The target is an SCP domain-containing protein from Sedimentibacter, and the sequence used here may be just one domain of it.

Target sequence: MVQTAPPVNTNYEQRVVQLVNAERQAYGLPALYYDQAISNVARTKSQDMAVNRYFDHYSPTYGMANDMLLSFGITWSAWGENIASGQETPEEVVRQWMTSPTHRQNILAKHFTFLGVGYYVDSSGTPYWTQMFTTDDK

Starting design, an 86-residue minibinder: QSDVDEFIEVLEDEELKKNPSREQDSEMQEQVKNFSLDELIELAERLEEILEEEEEKLETEEEEIYFSFVQNLLYYVYYLIRKKRQ

Structure prediction before any mutation:
């Protein structure tokens, strides 16, 4: 029996982290630490949106990012989430987040210390992107 | 005094602003689920005003944490508005 899960493309997720930290450096901010466990949650969120055909911070399955992080065993004092759909490259998605005041605020927040990124492409070829930010490392 | 006014009064409590907890985040999300569409629209406008004011004075970690708390609440309120309009 062969299991057929879609491949995980972590190169784009890692590139988003690099681009976020380049933006933060340009603003004189410390780098966010890439967190694999948070990235697994963010990727699950991107997949959830793609498979269940919604685009929203609230997941009918998992709730908001705070509840989702907790359900995956990740604790936080503060949290944030950016989502996007349709951008084909890490450069495009980060550029668009940076032009949006509320998304940019998460990327440039002084109090976040960790970043996870999730990338998933649906069956029609539409990419979904999720960033999850947290303050505490547990 | 409306339910929105009472909610905002709690949200702007100085002790909450200094250290909003995960329990408070969850409790406030549960509370806003019970608001009517008109109340949610009013709440969204009030939260937008708070975020605009707080953005002008983001200097400390406590202020950024509170800003993030309010921003995430606003996103949940937007979701509820969209669901009620369907």
């Amino acid at each position: 029996m062969v299991q057929t899960a879609p491949p995980v493309n972590t190169n784009y997720e890692q590139r988003v982290v690099q681009l976020v930290n380049a933006e933060r450096q340009a603003y004189g901010l410390p780098a966010l630490y890439y967190d694999q466990a948070i990235s697994n949650v963010a990727r699950t969120k991107s997949q959830d949106m793609a498979v269940n055909r919604y685009f929203d911070h609230y997941s009918p399955t998992y709730g908001m990012a705070n509840d989702m992080l907790l359900s995956f065993g990740i604790t936080w004092s503060a949290w944030g989430e950016n989502i996007a759909s349709g951008q084909e490259t890490p450069e495009e998605v980060v550029r668009q987040w940076m032009t949006s005041p509320t998304h940019r605020q998460n990327i440039l927040a002084k109090h976040f210390t960790f970043l996870g990124v999730g990338y998933y492409v649906d069956s029609s070829g539409t990419p979904y992107w999720t960033q999850m930010f947290t303050t505490d490392d547990k | 005094q409306s339910d929105v006014d009472e909610f905002i009064e709690v949200l702007e409590d100085e002790e909450l602003k200094k250290n909003p907890s995960r329990e408070q985040d969850s409790e406030m999300q549960e509370q806003v689920k019970n608001f009517s569409l008109d109340e949610l629209i009013e709440l969204a406008e009030r939260l937008e005003e708070i975020l605009e004011e707080e953005e002008e004075k983001l200097e400390t970690e406590e202020e950024e944490i509170y800003f993030s708390f309010v921003q995430n609440l606003l996103y949940y309120v937007y979701y509820l508005i969209r669901k009620k309009r369907q």

The site spans a target strand bearing Ala78 and Trp79, helical residues such as Asn66, Asp67 and Gln105, and loops that supply Asp56, His57, Tyr58, Met64 and His111. The binder meets it mainly through helices 3 and 5. All structures and effects on binding described here come from a structure prediction model, not from laboratory tests. Each trial makes a mutation in the reference, the best design so far, which is initially the starting design.

## Trial 1: F67V

F67V is computed to be neutral, and the reference stays. In binder helix 5, Phe67 rests against target Gln105, which the shorter valine only grazes. Giving up most of that contact costs nothing evident, suggesting that the ring contributes little.

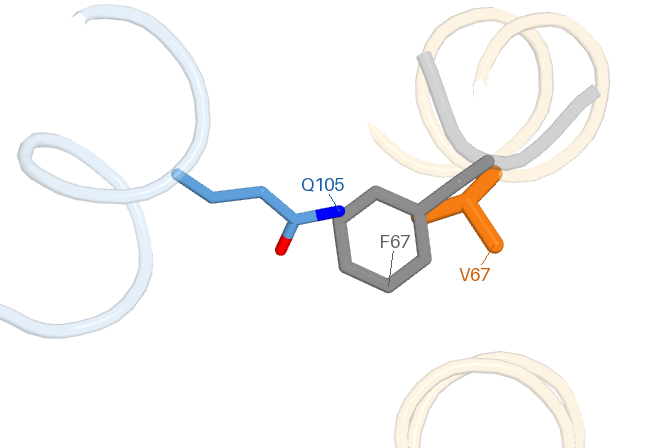
F67V beside target Gln105, with the old side chain in gray, the new one in orange and target residues in blue. Throughout, dashed lines are the polar contacts of just the one model drawn; some don't hold up in repeat predictions, and the text doesn't count them.

## Trial 2: S68L

S68L is computed to be unfavorable and is dropped. Ser68, in binder helix 5, lightly brushes target Trp79, His111 and Phe112. The leucine variant cannot be placed reliably on the target, so its contacts are unknown, and a poor fit of leucine's shape is only a guess.

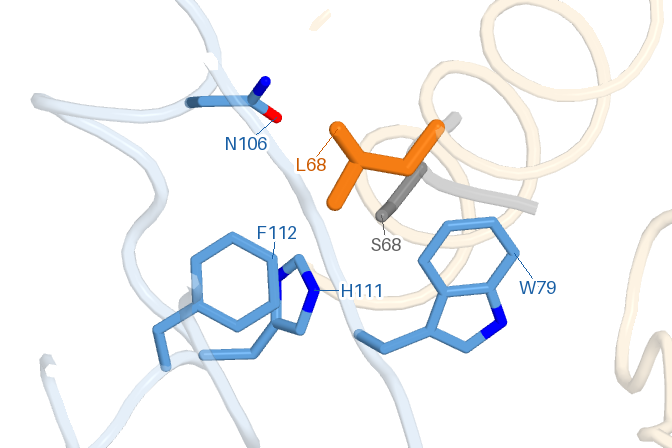
S68L with target Trp79, Asn106, His111 and Phe112.

## Trial 3: Y75D

Y75D is computed to be strongly favorable and becomes the reference. Tyr75 of binder helix 5 lies against target His57 and hydrogen-bonds to target Thr102. Aspartate keeps the histidine contact but gives up that bond.

Helix 3 also engages differently. Binder Ser26 gains hydrogen bonds to target Asn66 and Asp67, binder Arg22 reaches target Thr75, and binder Asp25 loses its bond to target Asn66. Removing a bulky ring may let the binder settle more comfortably across the site.

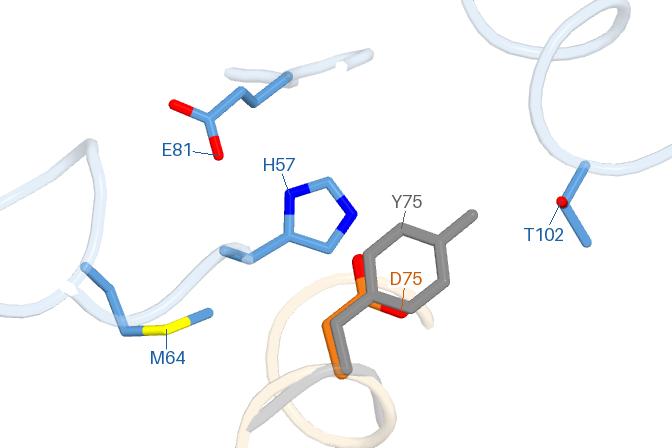
Y75D with target His57, Met64, Glu81 and Thr102.

## Trial 4: Q29M

Made on the Y75D reference, Q29M is computed to be unfavorable and is not kept. Gln29, in binder helix 3, touches target Met64 and hydrogen-bonds to target Asn66. Methionine lies against target Trp79 instead, displacing binder Asp25 as its neighbor, and binder Ser26 loses its bonds to the target. An amide probably suits this polar patch better than a sulfur-bearing chain that cannot donate a hydrogen bond.

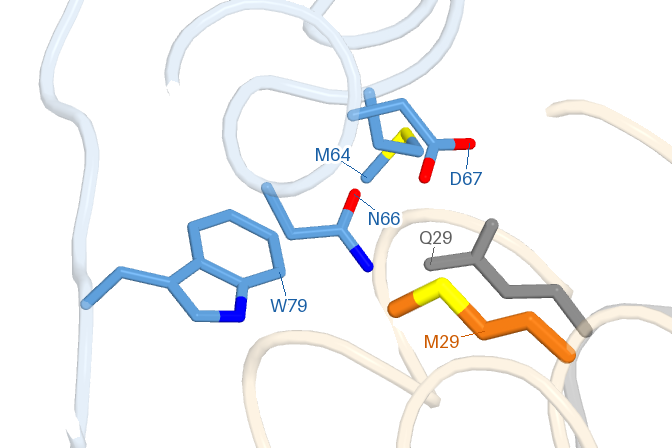
Q29M among target Met64, Asn66, Asp67 and Trp79.

## Trial 5: S68I

The computed effect of S68I is neutral, so serine stays. In the current reference, binder Ser68 hydrogen-bonds to target His111. Isoleucine trades that bond for packing against target Gln105, His111 and Phe112, while binder Ile65 leaves target Ala78 and the bonds from binder Ser26 disappear. Gains and losses may cancel. Since leucine is the same size and fares worse, shape seems to matter more than volume.

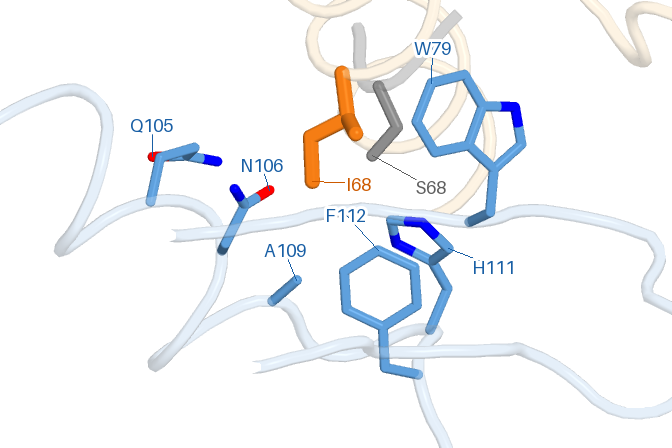
S68I with nearby target residues, including Gln105, His111 and Phe112.

## Trial 6: E59K

E59K is computed to be unfavorable, leaving the reference unchanged. This binder loop position makes only glancing contact with target Lys110, whichever side chain it carries. Reversing the charge could introduce repulsion from that lysine. Binder Ser26 also loses its bonds to target Asn66 and Asp67, but the local contacts do not explain the result.

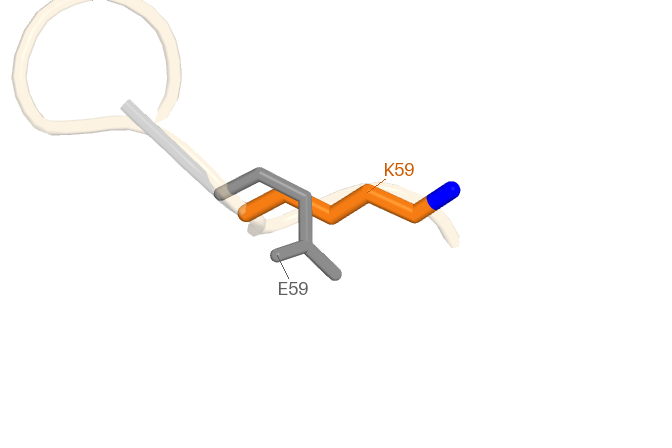
E59K, with no target residue near enough to be drawn.

## Trial 7: D75F

D75F is computed to be strongly unfavorable, and aspartate is retained. Both side chains contact target His57, but with phenylalanine binder Ser26 loses its bond to target Asn66. Phenylalanine and tyrosine both do much worse than aspartate at this binder position, which points to the large, rigid aromatic ring as the liability.

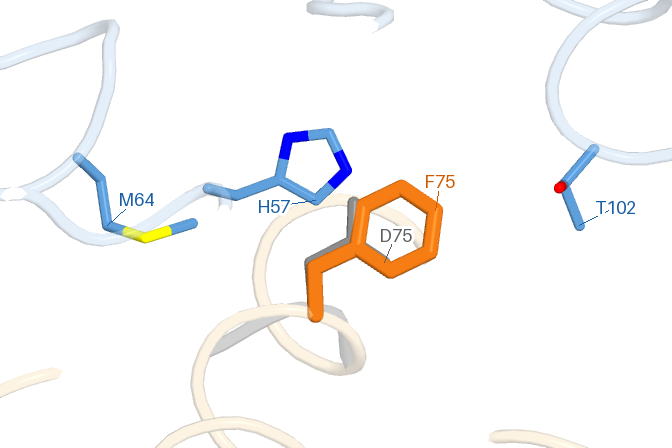
D75F near target His57, Met64 and Thr102.

## Trial 8: N72H

Computed to be strongly unfavorable, N72H is discarded. Asn72, in binder helix 5, sits against target Trp79 and hydrogen-bonds to its backbone. Histidine preserves the packing without the bond. Binder Arg22 also loses target Thr75 and its salt bridge to target Asp137, and binder Asp25 loses a hydrogen bond to target Trp79. A strand backbone has little freedom to adapt, so the compact amide probably offers a geometry that the ring cannot match.

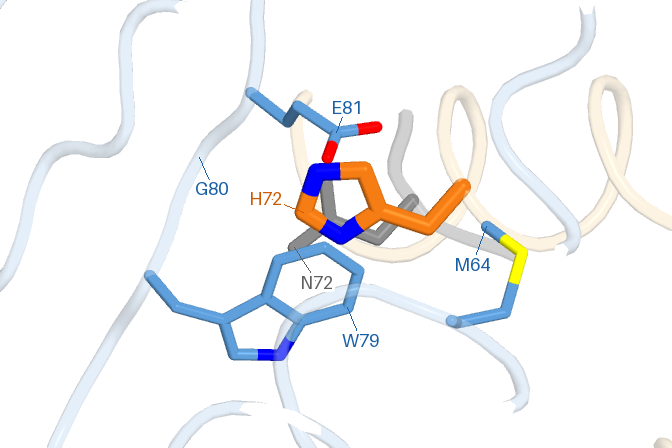
N72H with target Met64, Trp79, Gly80 and Glu81.

## Trial 9: Y76L

For Y76L, the computed effect is strongly unfavorable, and tyrosine stays. Tyr76 of binder helix 5 nestles against target Tyr58 and Met64. Leucine reaches the same partners, but a broad aromatic face likely fits a neighboring ring and a methionine sulfur better. Helix 3 changes too: binder Asp25 shifts its packing from target Trp79 to target Trp76, and binder Ser26 loses its hydrogen bonds.

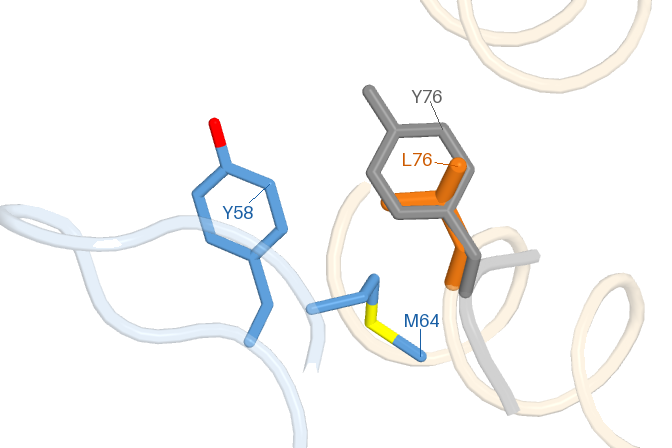
Y76L beside target Tyr58 and Met64.

## Trial 10: I65L

I65L is computed to be unfavorable and is not carried forward. Ile65, in binder helix 5, spans target Ala78 and His111, whereas leucine holds only the histidine. Among other shifts, binder Glu61 gains contact with target Lys110 and binder Ser26 loses its bond to target Asn66. Moving the side chain's branch point appears to spoil the fit against the strand.

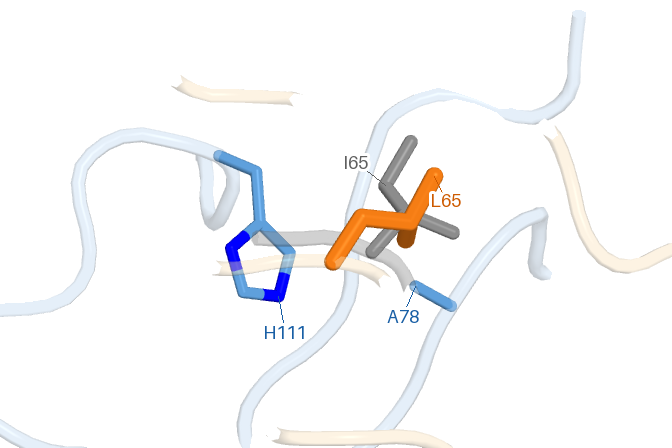
I65L beside target Ala78 and His111.

## Trial 11: R22L

R22L is computed to be strongly unfavorable, so the reference stands. From binder helix 3, Arg22 lies along target Leu70, Thr75 and Trp76, hydrogen-bonds to the backbone of that tryptophan and forms a salt bridge with target Asp137. The variant's position on the target is too uncertain to read contacts from. Leucine lacks arginine's reach, charge and side-chain donors, so an anchor is plausibly lost.

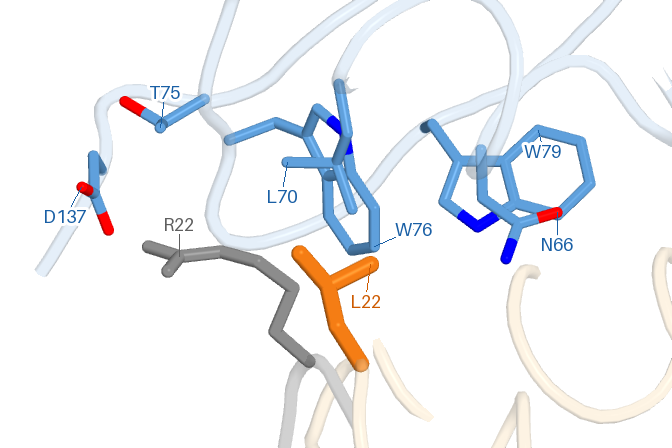
R22L laid onto the earlier design's pose, with target residues including Leu70, Thr75, Trp76 and Asp137.

## Trial 12: D75L

D75L makes no appreciable computed difference, and aspartate remains. Leucine contacts target His57 as binder Asp75 does, with no changes elsewhere. That a nonpolar residue serves about as well suggests that Y75D helps by removing the ring more than by adding a charge.

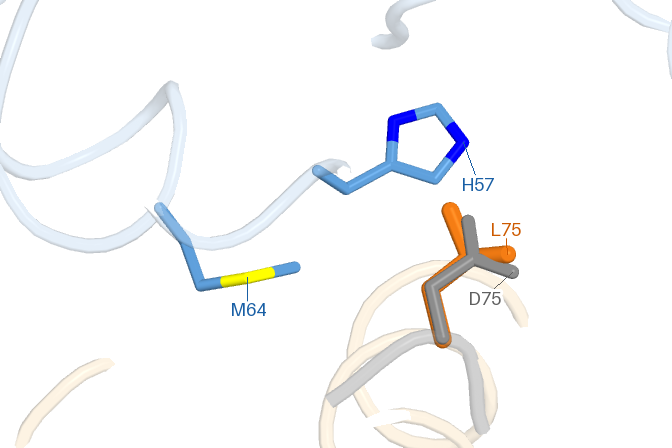
D75L near target His57 and Met64.

## Trial 13: Y79V

The mutation Y79V is computed to be strongly unfavorable and is set aside. Tyr79, in binder helix 5, covers target Asp56 and Tyr58, while valine reaches only the latter. Binder Asp25 again moves its packing from target Trp79 to target Trp76, and it replaces binder Ser26 in bonding to target Asn66. Valine is probably too short to cover this target loop.

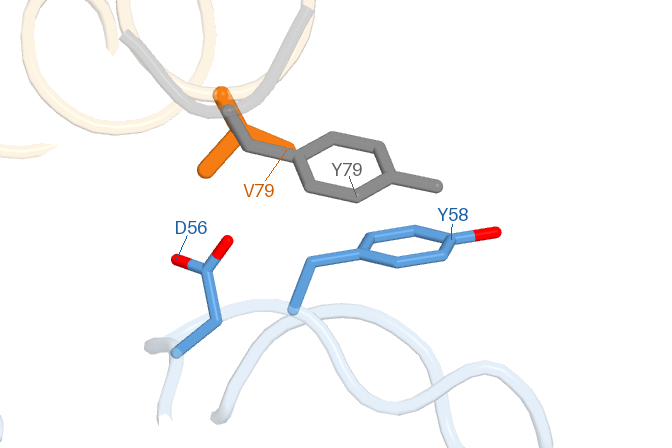
Y79V with target Asp56 and Tyr58.

## Trial 14: V10E

V10E is computed to be favorable, making V10E+Y75D the reference. Position 10 lies in binder helix 1, where neither valine nor glutamate makes a lasting contact with the target, so the contacts do not explain the gain. Glutamate's greater helix propensity or its long-range electrostatics might contribute, but both ideas are speculative.

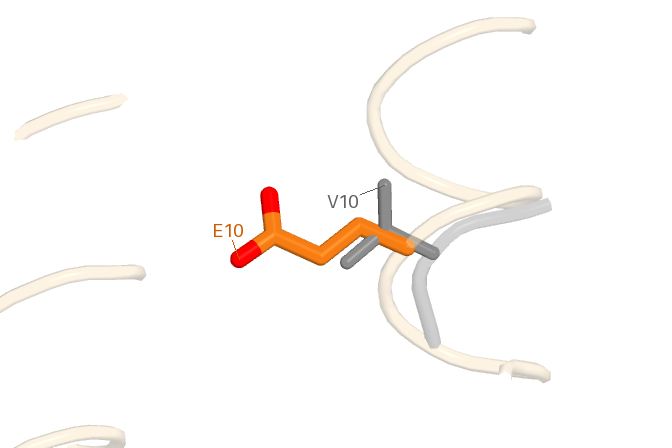
V10E, with no target residue within drawing distance.

## Trial 15: Q29M

On the V10E+Y75D reference, Q29M is computed to be strongly unfavorable, and glutamine is kept. As before, methionine abandons the contact of binder Gln29 with target Met64 and its bond to target Asn66, turning to target Trp79. Binder Ser26 also loses its bond to that asparagine, though binder Asp25 gains one. A penalty in both backgrounds supports a preference for a polar side chain here.

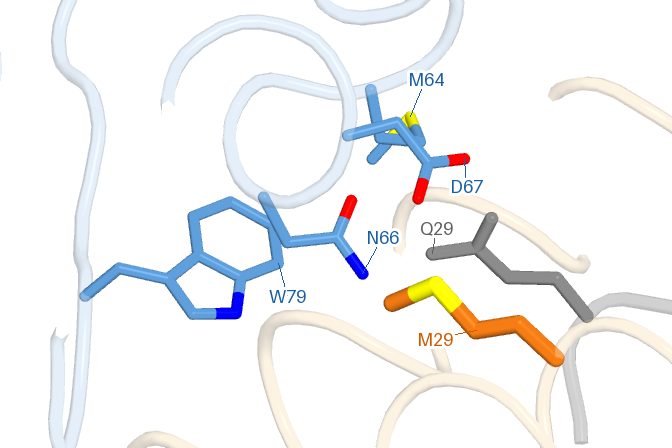
Q29M with target Met64, Asn66, Asp67 and Trp79.

## Trial 16: S68I

Repeated on this reference, S68I is computed to be neutral and is not adopted. The hydrogen bond from binder Ser68 to target His111 again gives way to packing against target Gln105, His111 and Phe112. Binder Glu64 gains contact with target Ala109, but other contacts lapse, including that of binder Ile65 with target Ala78. The added packing seems to come at a neighbor's expense.

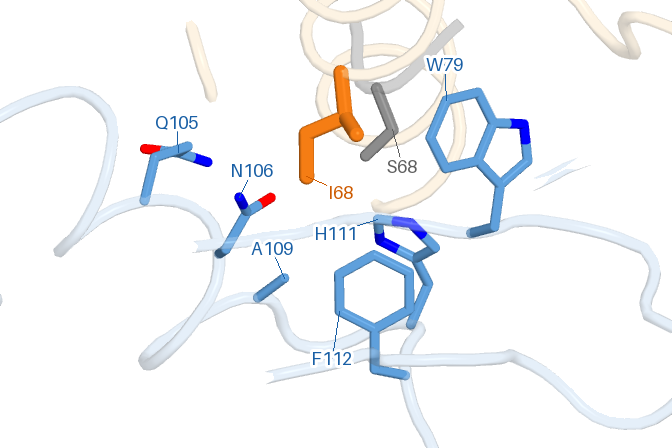
S68I among target Trp79, Gln105, Asn106, Ala109, His111 and Phe112.

## Trial 17: I65F

I65F is computed to be unfavorable, so isoleucine stays. Phenylalanine keeps the contacts of binder Ile65 with target Ala78 and His111 and adds target Ser77 and Thr135, while binder Asp25 stops packing against target Asn66. Touching more of the target does not guarantee a better design. Together with I65L, this suggests that isoleucine's particular shape suits the spot.

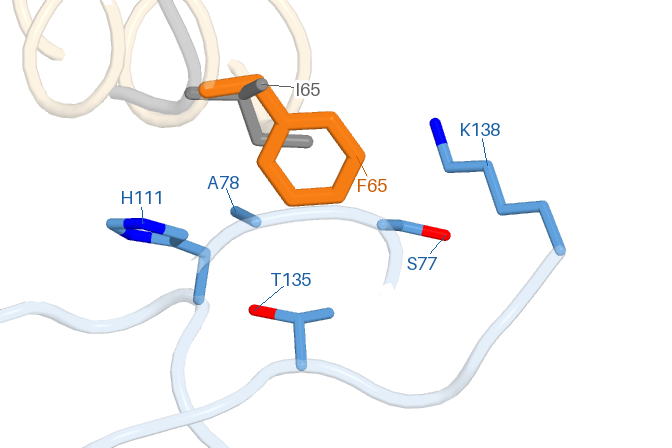
I65F with target Ser77, Ala78, His111, Thr135 and Lys138.

## Trial 18: F67Y

With F67Y the computed outcome is essentially unchanged, and so the reference holds. Tyrosine leans on target Gln105 as binder Phe67 does, and its hydroxyl finds no new partner. Binder Glu64 loses its bond to the backbone of target His111 at no evident cost. As with valine, the position appears tolerant.

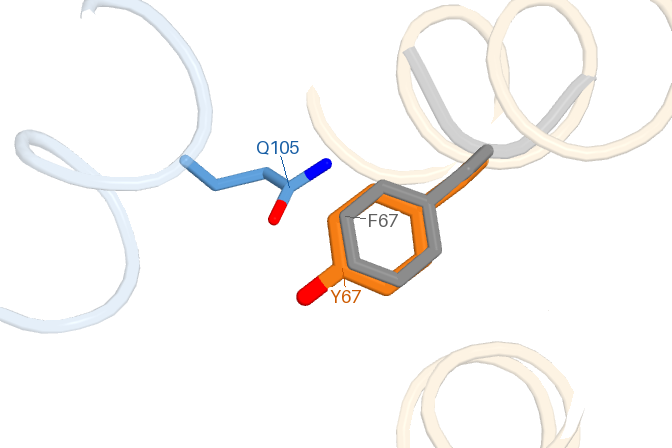
F67Y beside target Gln105.

## Trial 19: D75N

D75N is computed to be neutral and is not taken up. Asparagine keeps the contact of binder Asp75 with target His57, with nearly the same shape but no charge. This strengthens the inference that the position needs no negative charge.

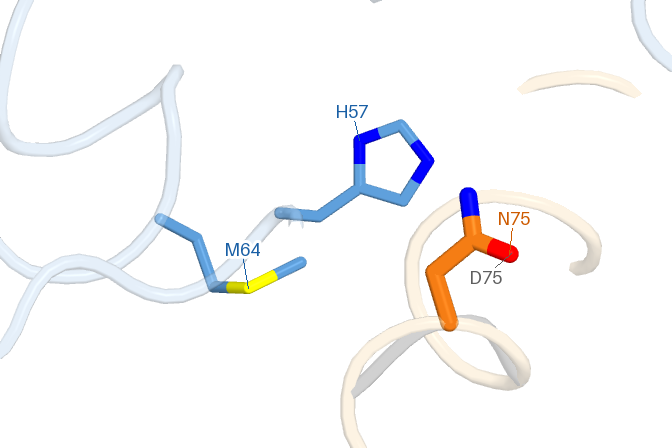
D75N with target His57 and Met64.

## The resulting design

The best design overall is V10E+Y75D. Relative to the start it is computed to be strongly favorable, and its interface is predicted with confidence.

Final sequence: QSDVDEFIEELEDEELKKNPSREQDSEMQEQVKNFSLDELIELAERLEEILEEEEEKLETEEEEIYFSFVQNLLDYVYYLIRKKRQ

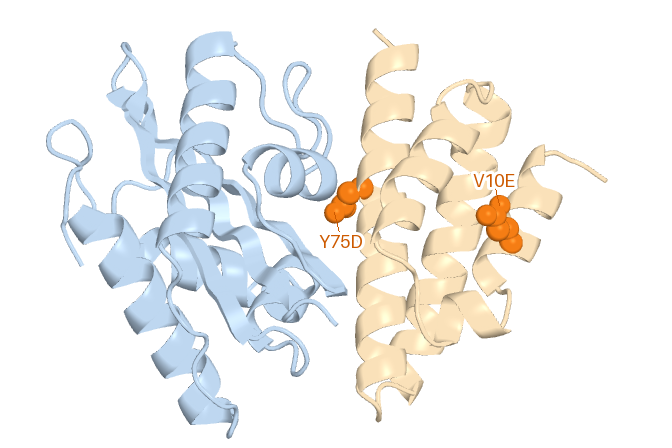
The whole final complex, with the target in pale blue, the binder in pale orange and the V10E+Y75D side chains as orange spheres.

## What the predictions favor

On binder helix 3, the predictions favor arginine at position 22, reaching the backbone of target Trp76 and the charge of target Asp137, and glutamine at 29, bonding to target Asn66. The nonpolar replacements tried at these positions are unfavorable. Binder Asp25 and Ser26 extend this polar network, although the serine's bonds also vanish in a neutral trial and so cannot alone account for the outcomes.

On binder helix 5, they favor isoleucine at 65 against target Ala78 and His111, asparagine at 72 for the backbone of target Trp79, and tyrosines at 76 and 79 over target Asp56, Tyr58 and Met64. Binder Glu64 bonds to target Lys110 and His111, and binder Arg82 pairs with target Asp56, but neither is tested by mutation. Binder position 67 accepts phenylalanine, tyrosine or valine, and 68 accepts serine or isoleucine but not leucine. Away from the interface, glutamate is preferred to valine at binder position 10, for reasons that remain unclear.

Aromatic rings are favored only in particular places. The predictions argue against removing them from binder positions 76 and 79, and against placing them at 65, 72 or 75. At binder position 75, facing target His57, they favor a modest nonaromatic side chain, with aspartate, asparagine and leucine serving about equally.